The target was an acyl carrier protein from Streptomyces: MNQLTYTDLKALILACRSDLEELFESGDLSDTTFDEIDFDSLSRTELAEKINDSSGKEIPDDIVFEAATPRVLLEKVNAYLTGT

The starting binder was a 125-residue nanobody (VHH): QVQLQESGGGLVQPGGSLRLSCAASGFTESIKVMGWFRQAPGKEREFVAASYRRLRITNYADSVKGRFTISTDNAKNTVYLQMNSLNSGDTAVYYCAAKGSVGFRVRDPSQYDYWGQGTQVTVSS

The predicted pose of the binder on its target:
């Protein structure tokens, strides 16, 4: 089982929203909500697809759409990848 | 609409300090980033510092790191620029600017929707 790192998740987020690159370089956004960075439902859908492609698994949609922050998302995805 | 008003500019000796203020009024809840730019005579407007307000993240130009500090008072919709160890290269008109998005580049003046009129800072030799 391969787990994602925060660096991996950041790269996937920036692949969806390359306009956020300077923000992510300026500070740690692990506990910032996706709403605070204007990460809309289209971006969430694209991120879910990229997580699936990167992990080789079909992560349940509710994990990706309901996680409020990158930290929570990373934790829930990795819990799923390691068997709960 | 948002209006920005700078204050605190003036004449200062080399090595001295100044604190600039910029108060925002109007639809200030739309503001995600507040920043400072400066323009010396004959030069293009250059980035100084920006604050992503509620995110508590800042970005500084290399030429001012360690000497300048940006801070915000979100209750007053005000951003401050504390300028220490001033030198003649800091002489410029300083502009406050505000942007409604956290995206794209805070160092790029074209990304900012609102601008103040500017306040003169002069570092005498």
């Amino acid at each position: 089982m391969n787990q994602l790192t925060y660096t991996d998740l950041k790269a996937l987020i920036l692949a969806c929203r390359s306009d956020l690159e300077e923000l992510f370089e300026s500070g740690d956004l692990s506990d910032t909500t996706f709403d605070e960075i204007d990460f809309d439902s289209l971006s969430r859908t694209e991120l879910a697809e990229k997580i699936n492609d990167s992990s080789g698994k079909e992560i349940p949609d509710d994990i990706v759409f309901e996680a409020a922050t990158p930290r929570v998302l990373l934790e829930k995805v990795n819990a799923y990848l390691t068997g709960t | 609409q948002v209006q920005l008003q700078e204050s605190g500019g003036g004449l200062v000796q080399p090595g001295g300090s100044l604190r600039l203020s910029c108060a925002a009024s109007g639809f200030t809840e739309s503001i995600k980033v507040m920043g400072w730019f400066r323009q010396a005579p004959g030069k293009e407007r250059e980035f100084v510092a920006a604050s992503y307000r509620r995110l508590r993240i800042t970005n500084y130009a290399d030429s001012v790191k360690g000497r300048f500090t940006i801070s915000t008072d979100n209750a007053k919709n005000t951003v401050y620029l504390q300028m220490n160890s001033l030198n003649s290269g800091d002489t410029a008109v300083y502009y406050c600017a505000a942007k409604g998005s956290v995206g794209f580049r805070v160092r790029d003046p074209s990304q900012y929707d609102y601008w103040g009129q500017g306040t003169q800072v002069t570092v005498s030799s």

The site was an acidic, largely helical patch, where target residues D19, E22, E36 and D38 accompanied the hydrophobic L23, L29 and I37. From the binder's CDR1, K32 paired with target D38. CDR2 brought Y52, L55, I57 and N59 to the area around target L23 and S26, while CDR3 reached target D19, E22, L23 and I37. Numbering runs sequentially along each chain and follows no antibody scheme.

All structures and outcomes here were computed, not measured. Each design was compared with its parent sequence, meaning the best one up to that point.

The first change was K32R, at the CDR1 lysine that formed a salt bridge with target D38. The variant showed improved predicted binding and became the parent sequence. Arginine kept the salt bridge and added a hydrogen bond to the backbone of target E36. Its guanidinium group spreads several donors over a wider span than lysine's amine, which probably let it serve both partners at once.

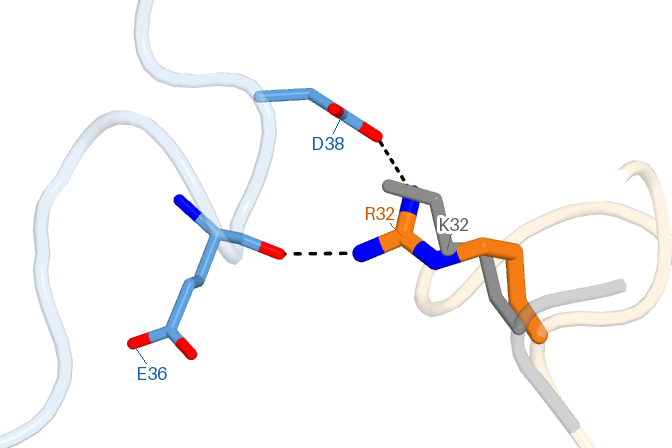
K32R is shown with target E36 and D38, with the old side chain in gray, the new one in orange and target residues in blue. These views use one predicted model apiece and draw its polar contacts as dashes; some don't hold up in repeat predictions, and the text doesn't count them.

F104I+R107K altered two CDR3 residues. F104 had rested against target D19 and shared a backbone-to-backbone hydrogen bond with it, and R107 had leaned on target E22. With this pair, the binder was predicted to hold the target far less firmly. I104 kept the hydrogen bond but lost the packing, and K107 only grazed E22. Both replacements were smaller and may have covered too little surface, though their separate effects could not be told apart.

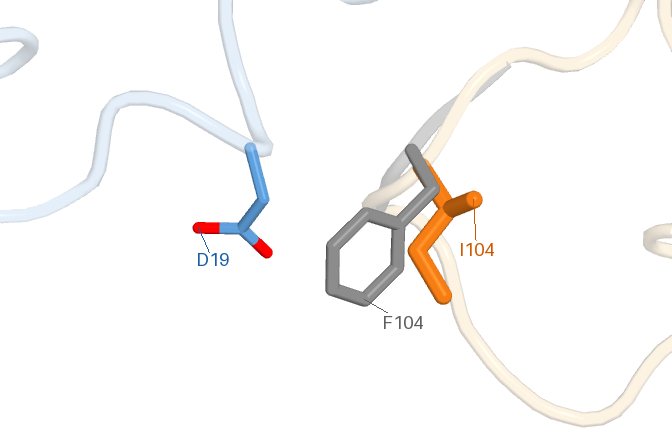
F104I is shown beside target D19.

R32K+Y52R restored the original lysine, removing the arginine that engaged target E36 and D38, and replaced the CDR2 tyrosine lying against target L23. For this design, the computed binding verdict was strongly unfavorable. The binder could not be placed reliably, so there were no new contacts to interpret. Giving up the earlier gain and putting a charge beside a leucine could both have contributed.

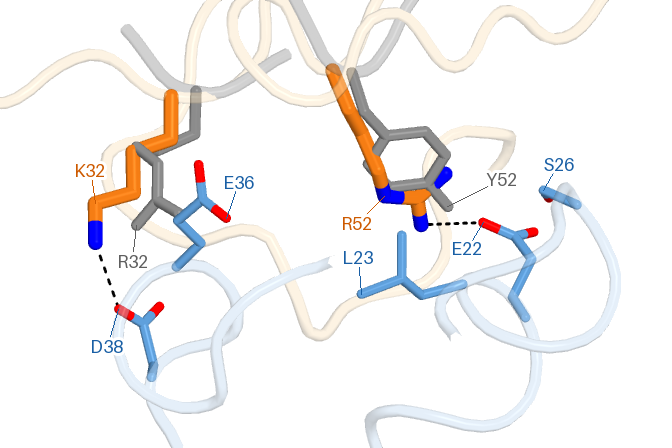
R32K+Y52R is shown with target E22, L23, S26, E36 and D38.

V106I added one carbon to a CDR3 valine whose backbone was hydrogen-bonded to target E22. Applied to the parent sequence, it yielded a looser binder in the prediction. I106 kept the backbone bond and also packed against E22, so the contacts alone did not explain the loss. One possibility is that extra hydrocarbon beside a carboxylate shielded it from water without offering a polar partner in return.

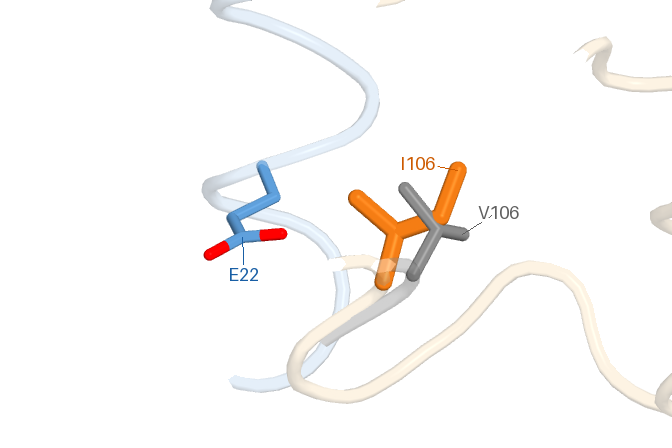
V106I is shown next to target E22.

Y52R was then made alone, again replacing the ring that met target L23. This variant showed greatly reduced predicted binding. R52 still touched L23 and even formed a salt bridge with target E22, but the binder's I57 lost its packing against target L23, G27 and L29. The ring probably helped seat CDR2 as a whole, and an extra charge pair did not make up for it, even on so acidic a surface.

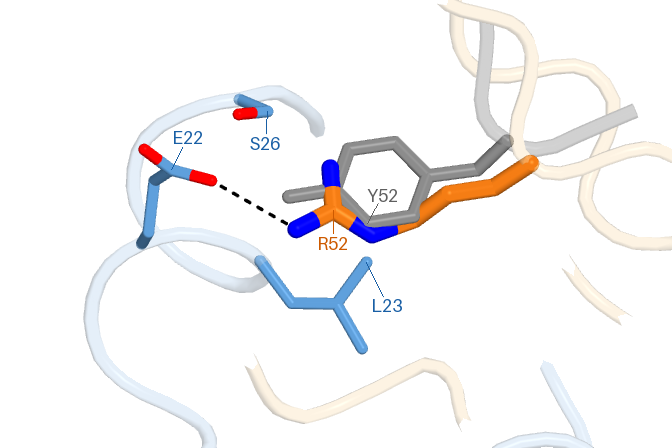
Y52R is shown with target E22, L23 and S26.

Y52W+R56G enlarged that same ring at target L23 and removed a CDR2 arginine with no lasting target contact. With these changes, the modelled binder held the target more firmly, and both joined K32R in the parent sequence. W52 lay against target S26 as well as L23, while G56 stayed clear of the target and the binder's V102 gave up its contact with L23. The broader indole plausibly covered this face of the helix better. Glycine may also have let the loop settle differently, however, so neither change could take the credit alone.

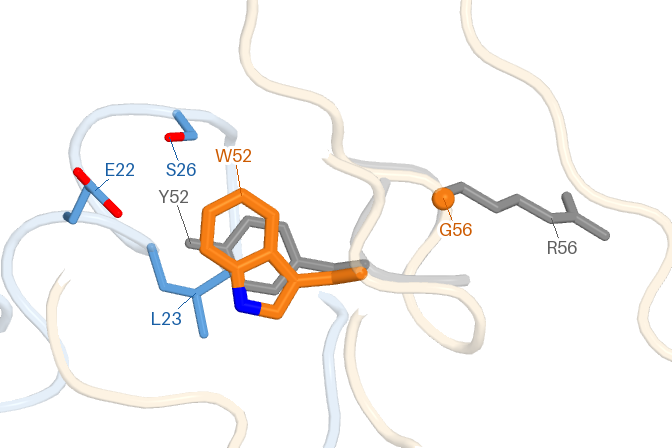
Y52W+R56G is shown with target E22, L23 and S26.

V33I lengthened the CDR1 residue next to R32, a valine that made no consistent contact with the target. Here the predicted verdict on binding was strongly unfavorable. I33 did not engage the target either, but over in CDR3, R105 lost its salt bridge to target E22. Position 33 may help support the binding loops from within the nanobody, where even one added carbon can displace a neighbor.

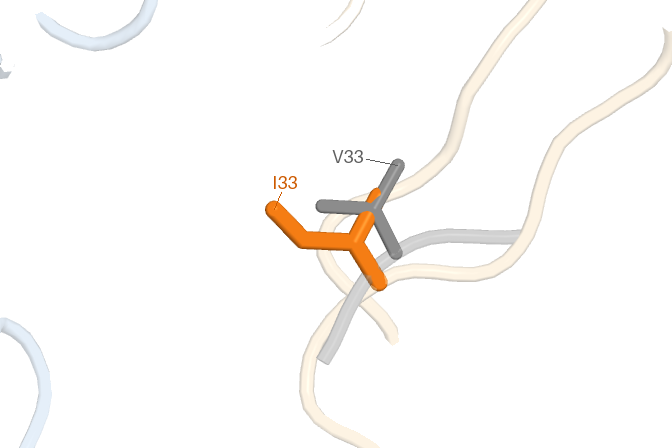
V33I is shown, with no target residue near enough to draw.

G103L put a branched side chain on a CDR3 glycine that just brushed target D19 and L20. The change produced a much looser binder in the model. L103 found no stable contact, and the loop around it rearranged. V102 moved from target I37 to D38, and F104 picked up target L20 and L23 but lost its backbone bond to D19. The salt bridge between R105 and target E22 also disappeared. Glycine probably allowed a close approach or a backbone shape that leucine could not match.

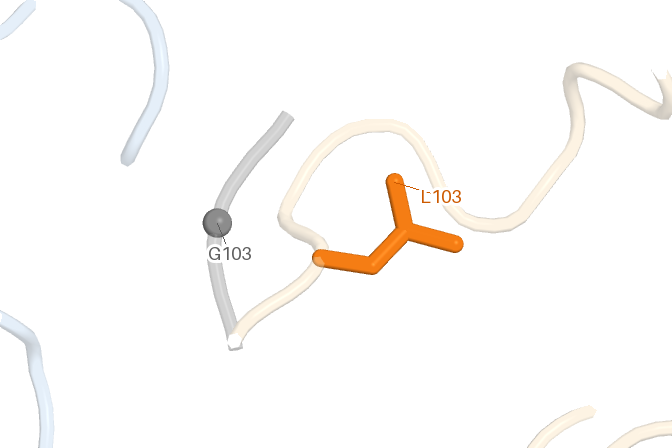
G103L is shown with the old binder laid onto the new pose and no target residue close enough to draw.

R107D reversed the charge of a CDR3 arginine that, in this parent sequence, only skimmed target E22. The variant showed sharply reduced computed binding, and no dependable pose emerged. The likely cause was repulsion between the new carboxylate and the acidic helix. A residue can matter through its charge even when it makes very little direct contact.

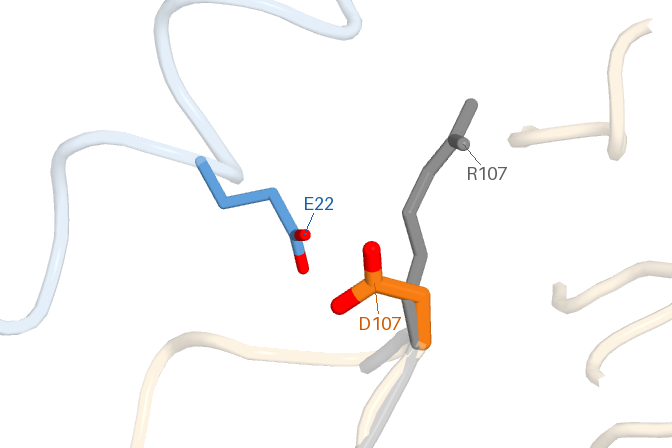
R107D is shown near target E22, with the variant laid onto the parent's pose.

R107N replaced the same arginine, at the edge of target E22, with a neutral amide. With it, the binder was predicted to hold the target less firmly, although the drop was smaller than with aspartate. N107 made no lasting contact. Elsewhere, R32 lost its bond to the target E36 backbone, N59 switched from target S26 to E22, V102 regained target L23, and R105 paired with target E25. The order of positive, then neutral, then negative fitted an electrostatic role for position 107.

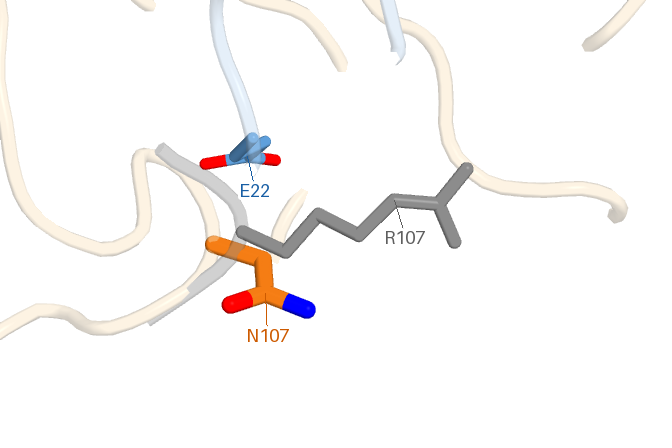
R107N is shown near target E22.

I57L moved the branch point of a CDR2 side chain that nestled against target L23, S26, G27 and L29. The computed binding verdict was strongly unfavorable. L57 kept G27 and L29 but lost L23 and S26, and the return of the binder's V102 to L23 did not compensate. Since leucine and isoleucine are equal in size and similarly hydrophobic, shape was the likely issue. Branching close to the backbone seemed to suit the spot where the target helix ended.

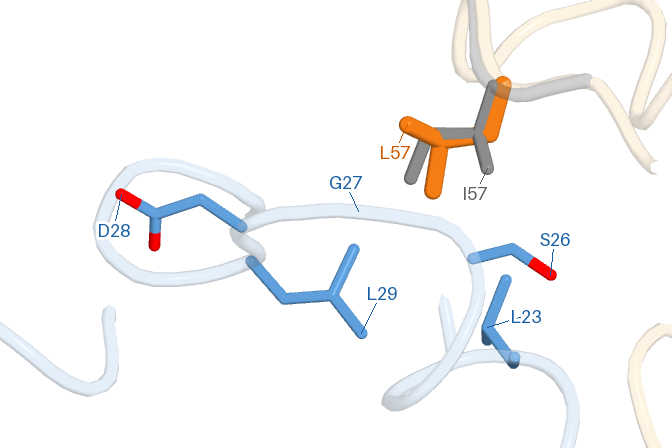
I57L is shown with target L23, S26, G27, D28 and L29.

V106H placed an imidazole at the valine whose backbone bonded to target E22. On this parent sequence, it gave a far looser predicted binder. H106 preserved that bond and pressed against E22, while the neighboring R105 lost its salt bridge to the same glutamate. As with isoleucine, more contact at position 106 brought no benefit, perhaps because a larger side chain crowded the polar groups around E22.

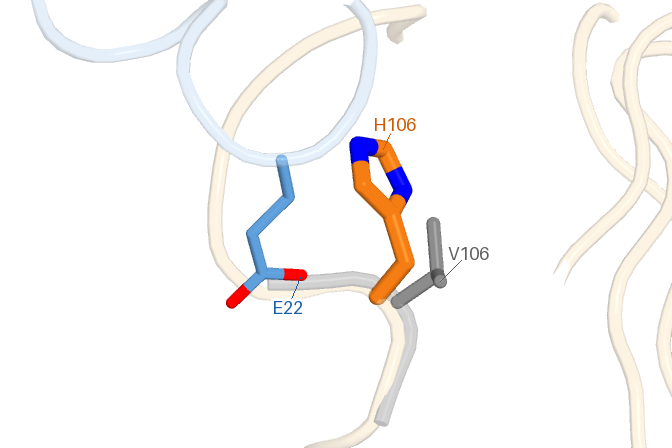
V106H is shown beside target E22.

I57M+V106M put methionine at both of those positions, replacing the isoleucine that met target L23, S26, G27 and L29 and the valine bonded to target E22. The variant showed reduced binding in the prediction. Like leucine before it, M57 reached only G27 and L29. M106 kept the backbone bond and V102 regained target L23, but F104 no longer rested on target D19 and R105 lost its salt bridge to E22. These losses echoed the single changes at each position and suggested that flexible chains were poor substitutes for the β-branched originals, though the blame could not be divided.

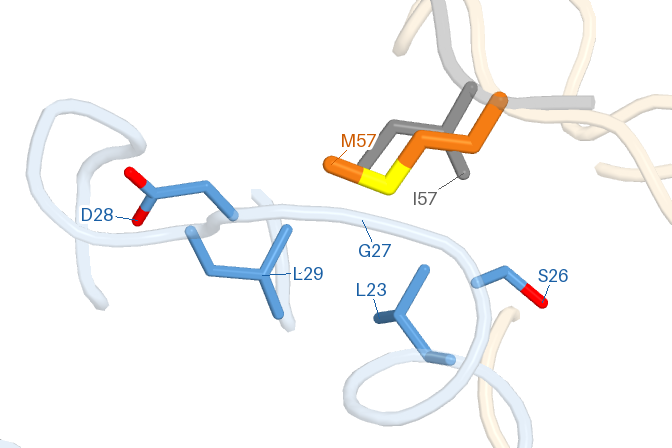
I57M is shown with target L23, S26, G27, D28 and L29.

D108S exchanged a CDR3 aspartate that had no persistent target contact for a small neutral residue. With this change, the binder was predicted to hold the target more firmly, and the design became the parent sequence. S108 also stayed off the target, yet the interface shifted. F104 gained a backbone hydrogen bond to target D19 and settled against target L20 and L23, while R32 lost its bond to target E36 and I57 let go of target G27 and L29. Removing a negative charge probably eased repulsion from the acidic site, and it may also have freed CDR3 to seat its phenylalanine better.

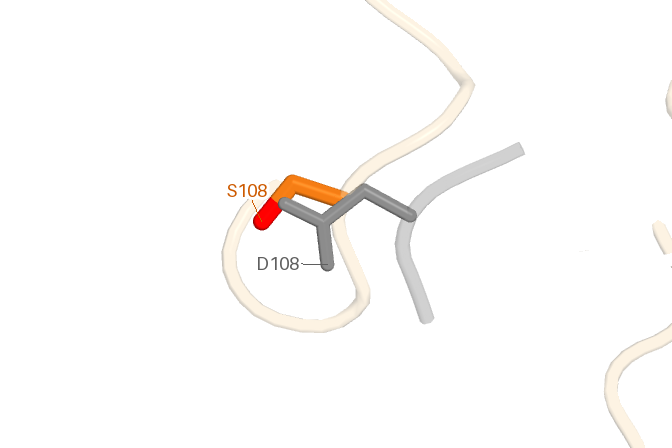
D108S is shown, with no target residue near enough to draw.

R105E reversed the charge of a CDR3 arginine that now hydrogen-bonded to target S18 and lay along target D19. The modelled binding verdict was strongly unfavorable, with no trustworthy placement of the binder. A glutamate here would have faced target D19 and E22 with like charge and lacked arginine's hydrogen-bond donors, which probably accounted for the result.

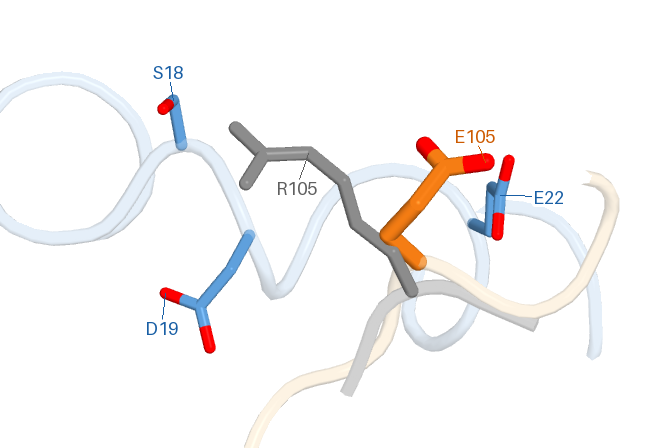
R105E is shown with target S18, D19 and E22, with the variant laid onto the parent's pose.

R105L+R107F made both of these CDR3 arginines hydrophobic. R105 had engaged target S18 and D19, while R107 had rested on target E22 and formed a backbone hydrogen bond to it. Together the changes yielded a much looser binder in the prediction, and the pose was too uncertain to read contacts from. Their individual effects were unknown, but losing two positive charges opposite an acidic helix was a plausible cause.

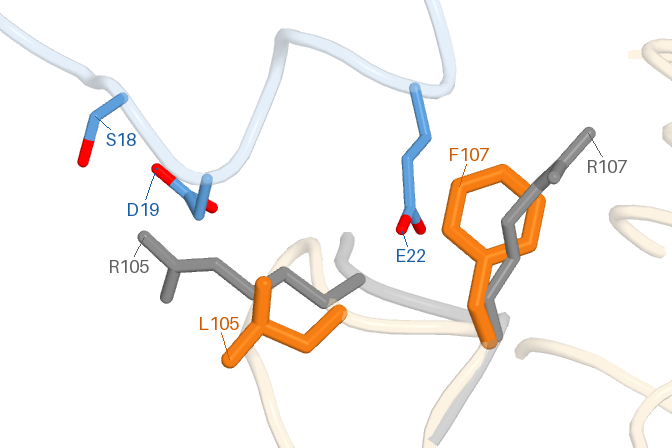
R105L+R107F is shown with target S18, D19 and E22, with the variant laid onto the parent's pose.

I57W+N59S changed the CDR2 isoleucine that touched target L23 and S26, along with the asparagine hydrogen-bonded to S26. This variant showed far weaker predicted binding and no reliable bound arrangement. Tryptophan may have been too bulky for a position where leucine had already fared badly, and serine may have been too short to reach S26. Neither idea was tested separately.

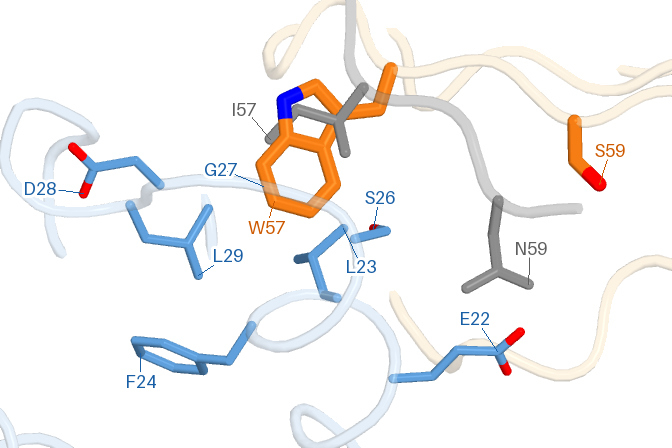
I57W+N59S is shown with target E22, L23, F24, S26, G27, D28 and L29.

The best design overall carried K32R+Y52W+R56G+D108S: QVQLQESGGGLVQPGGSLRLSCAASGFTESIRVMGWFRQAPGKEREFVAASWRRLGITNYADSVKGRFTISTDNAKNTVYLQMNSLNSGDTAVYYCAAKGSVGFRVRSPSQYDYWGQGTQVTVSS

Its predicted binding was far better than that of the starting nanobody, and its interface was modelled with confidence.

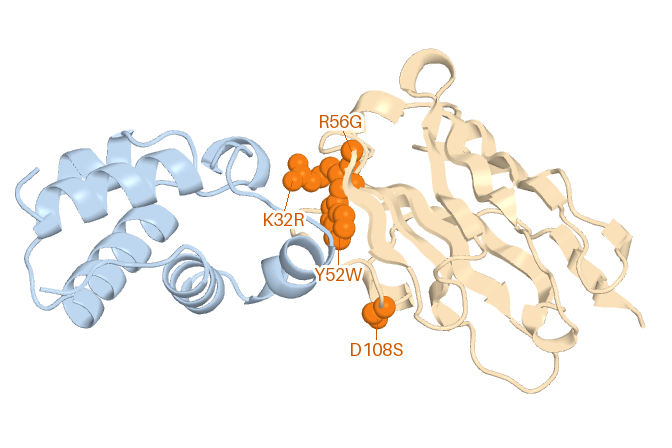
The whole final complex is shown with the target in pale blue, the binder in pale orange and the side chains that differ from the start as orange spheres.

Taken together, the predictions favored a binder that covered target L23 with well-fitted hydrophobic side chains and met the surrounding acids with arginines. In CDR2, that meant an aromatic ring at 52, with tryptophan alongside G56 doing best, and isoleucine at 57. L55 lay against target L23 and E36, and N59 bonded to target S26, though neither was varied alone. In CDR3, F104 ended up against target L20, L23, I37 and D38, and the backbone of the loop bonded to target D19 and E22, with glycine preferred at 103 and a compact valine at 106. Arginine was favored at 32 for target D38, at 105 for target S18 and D19, and at 107 for target E22, with neutral serine preferred over aspartate at 108.

The predictions went against acidic residues in that stretch of CDR3, the loss of its arginines, extra bulk at 33, 103 or 106, and a reshaped side chain at 57. Positive charge was not favored everywhere, either: at 52, facing target L23, an aromatic ring did much better than an arginine with a new salt bridge.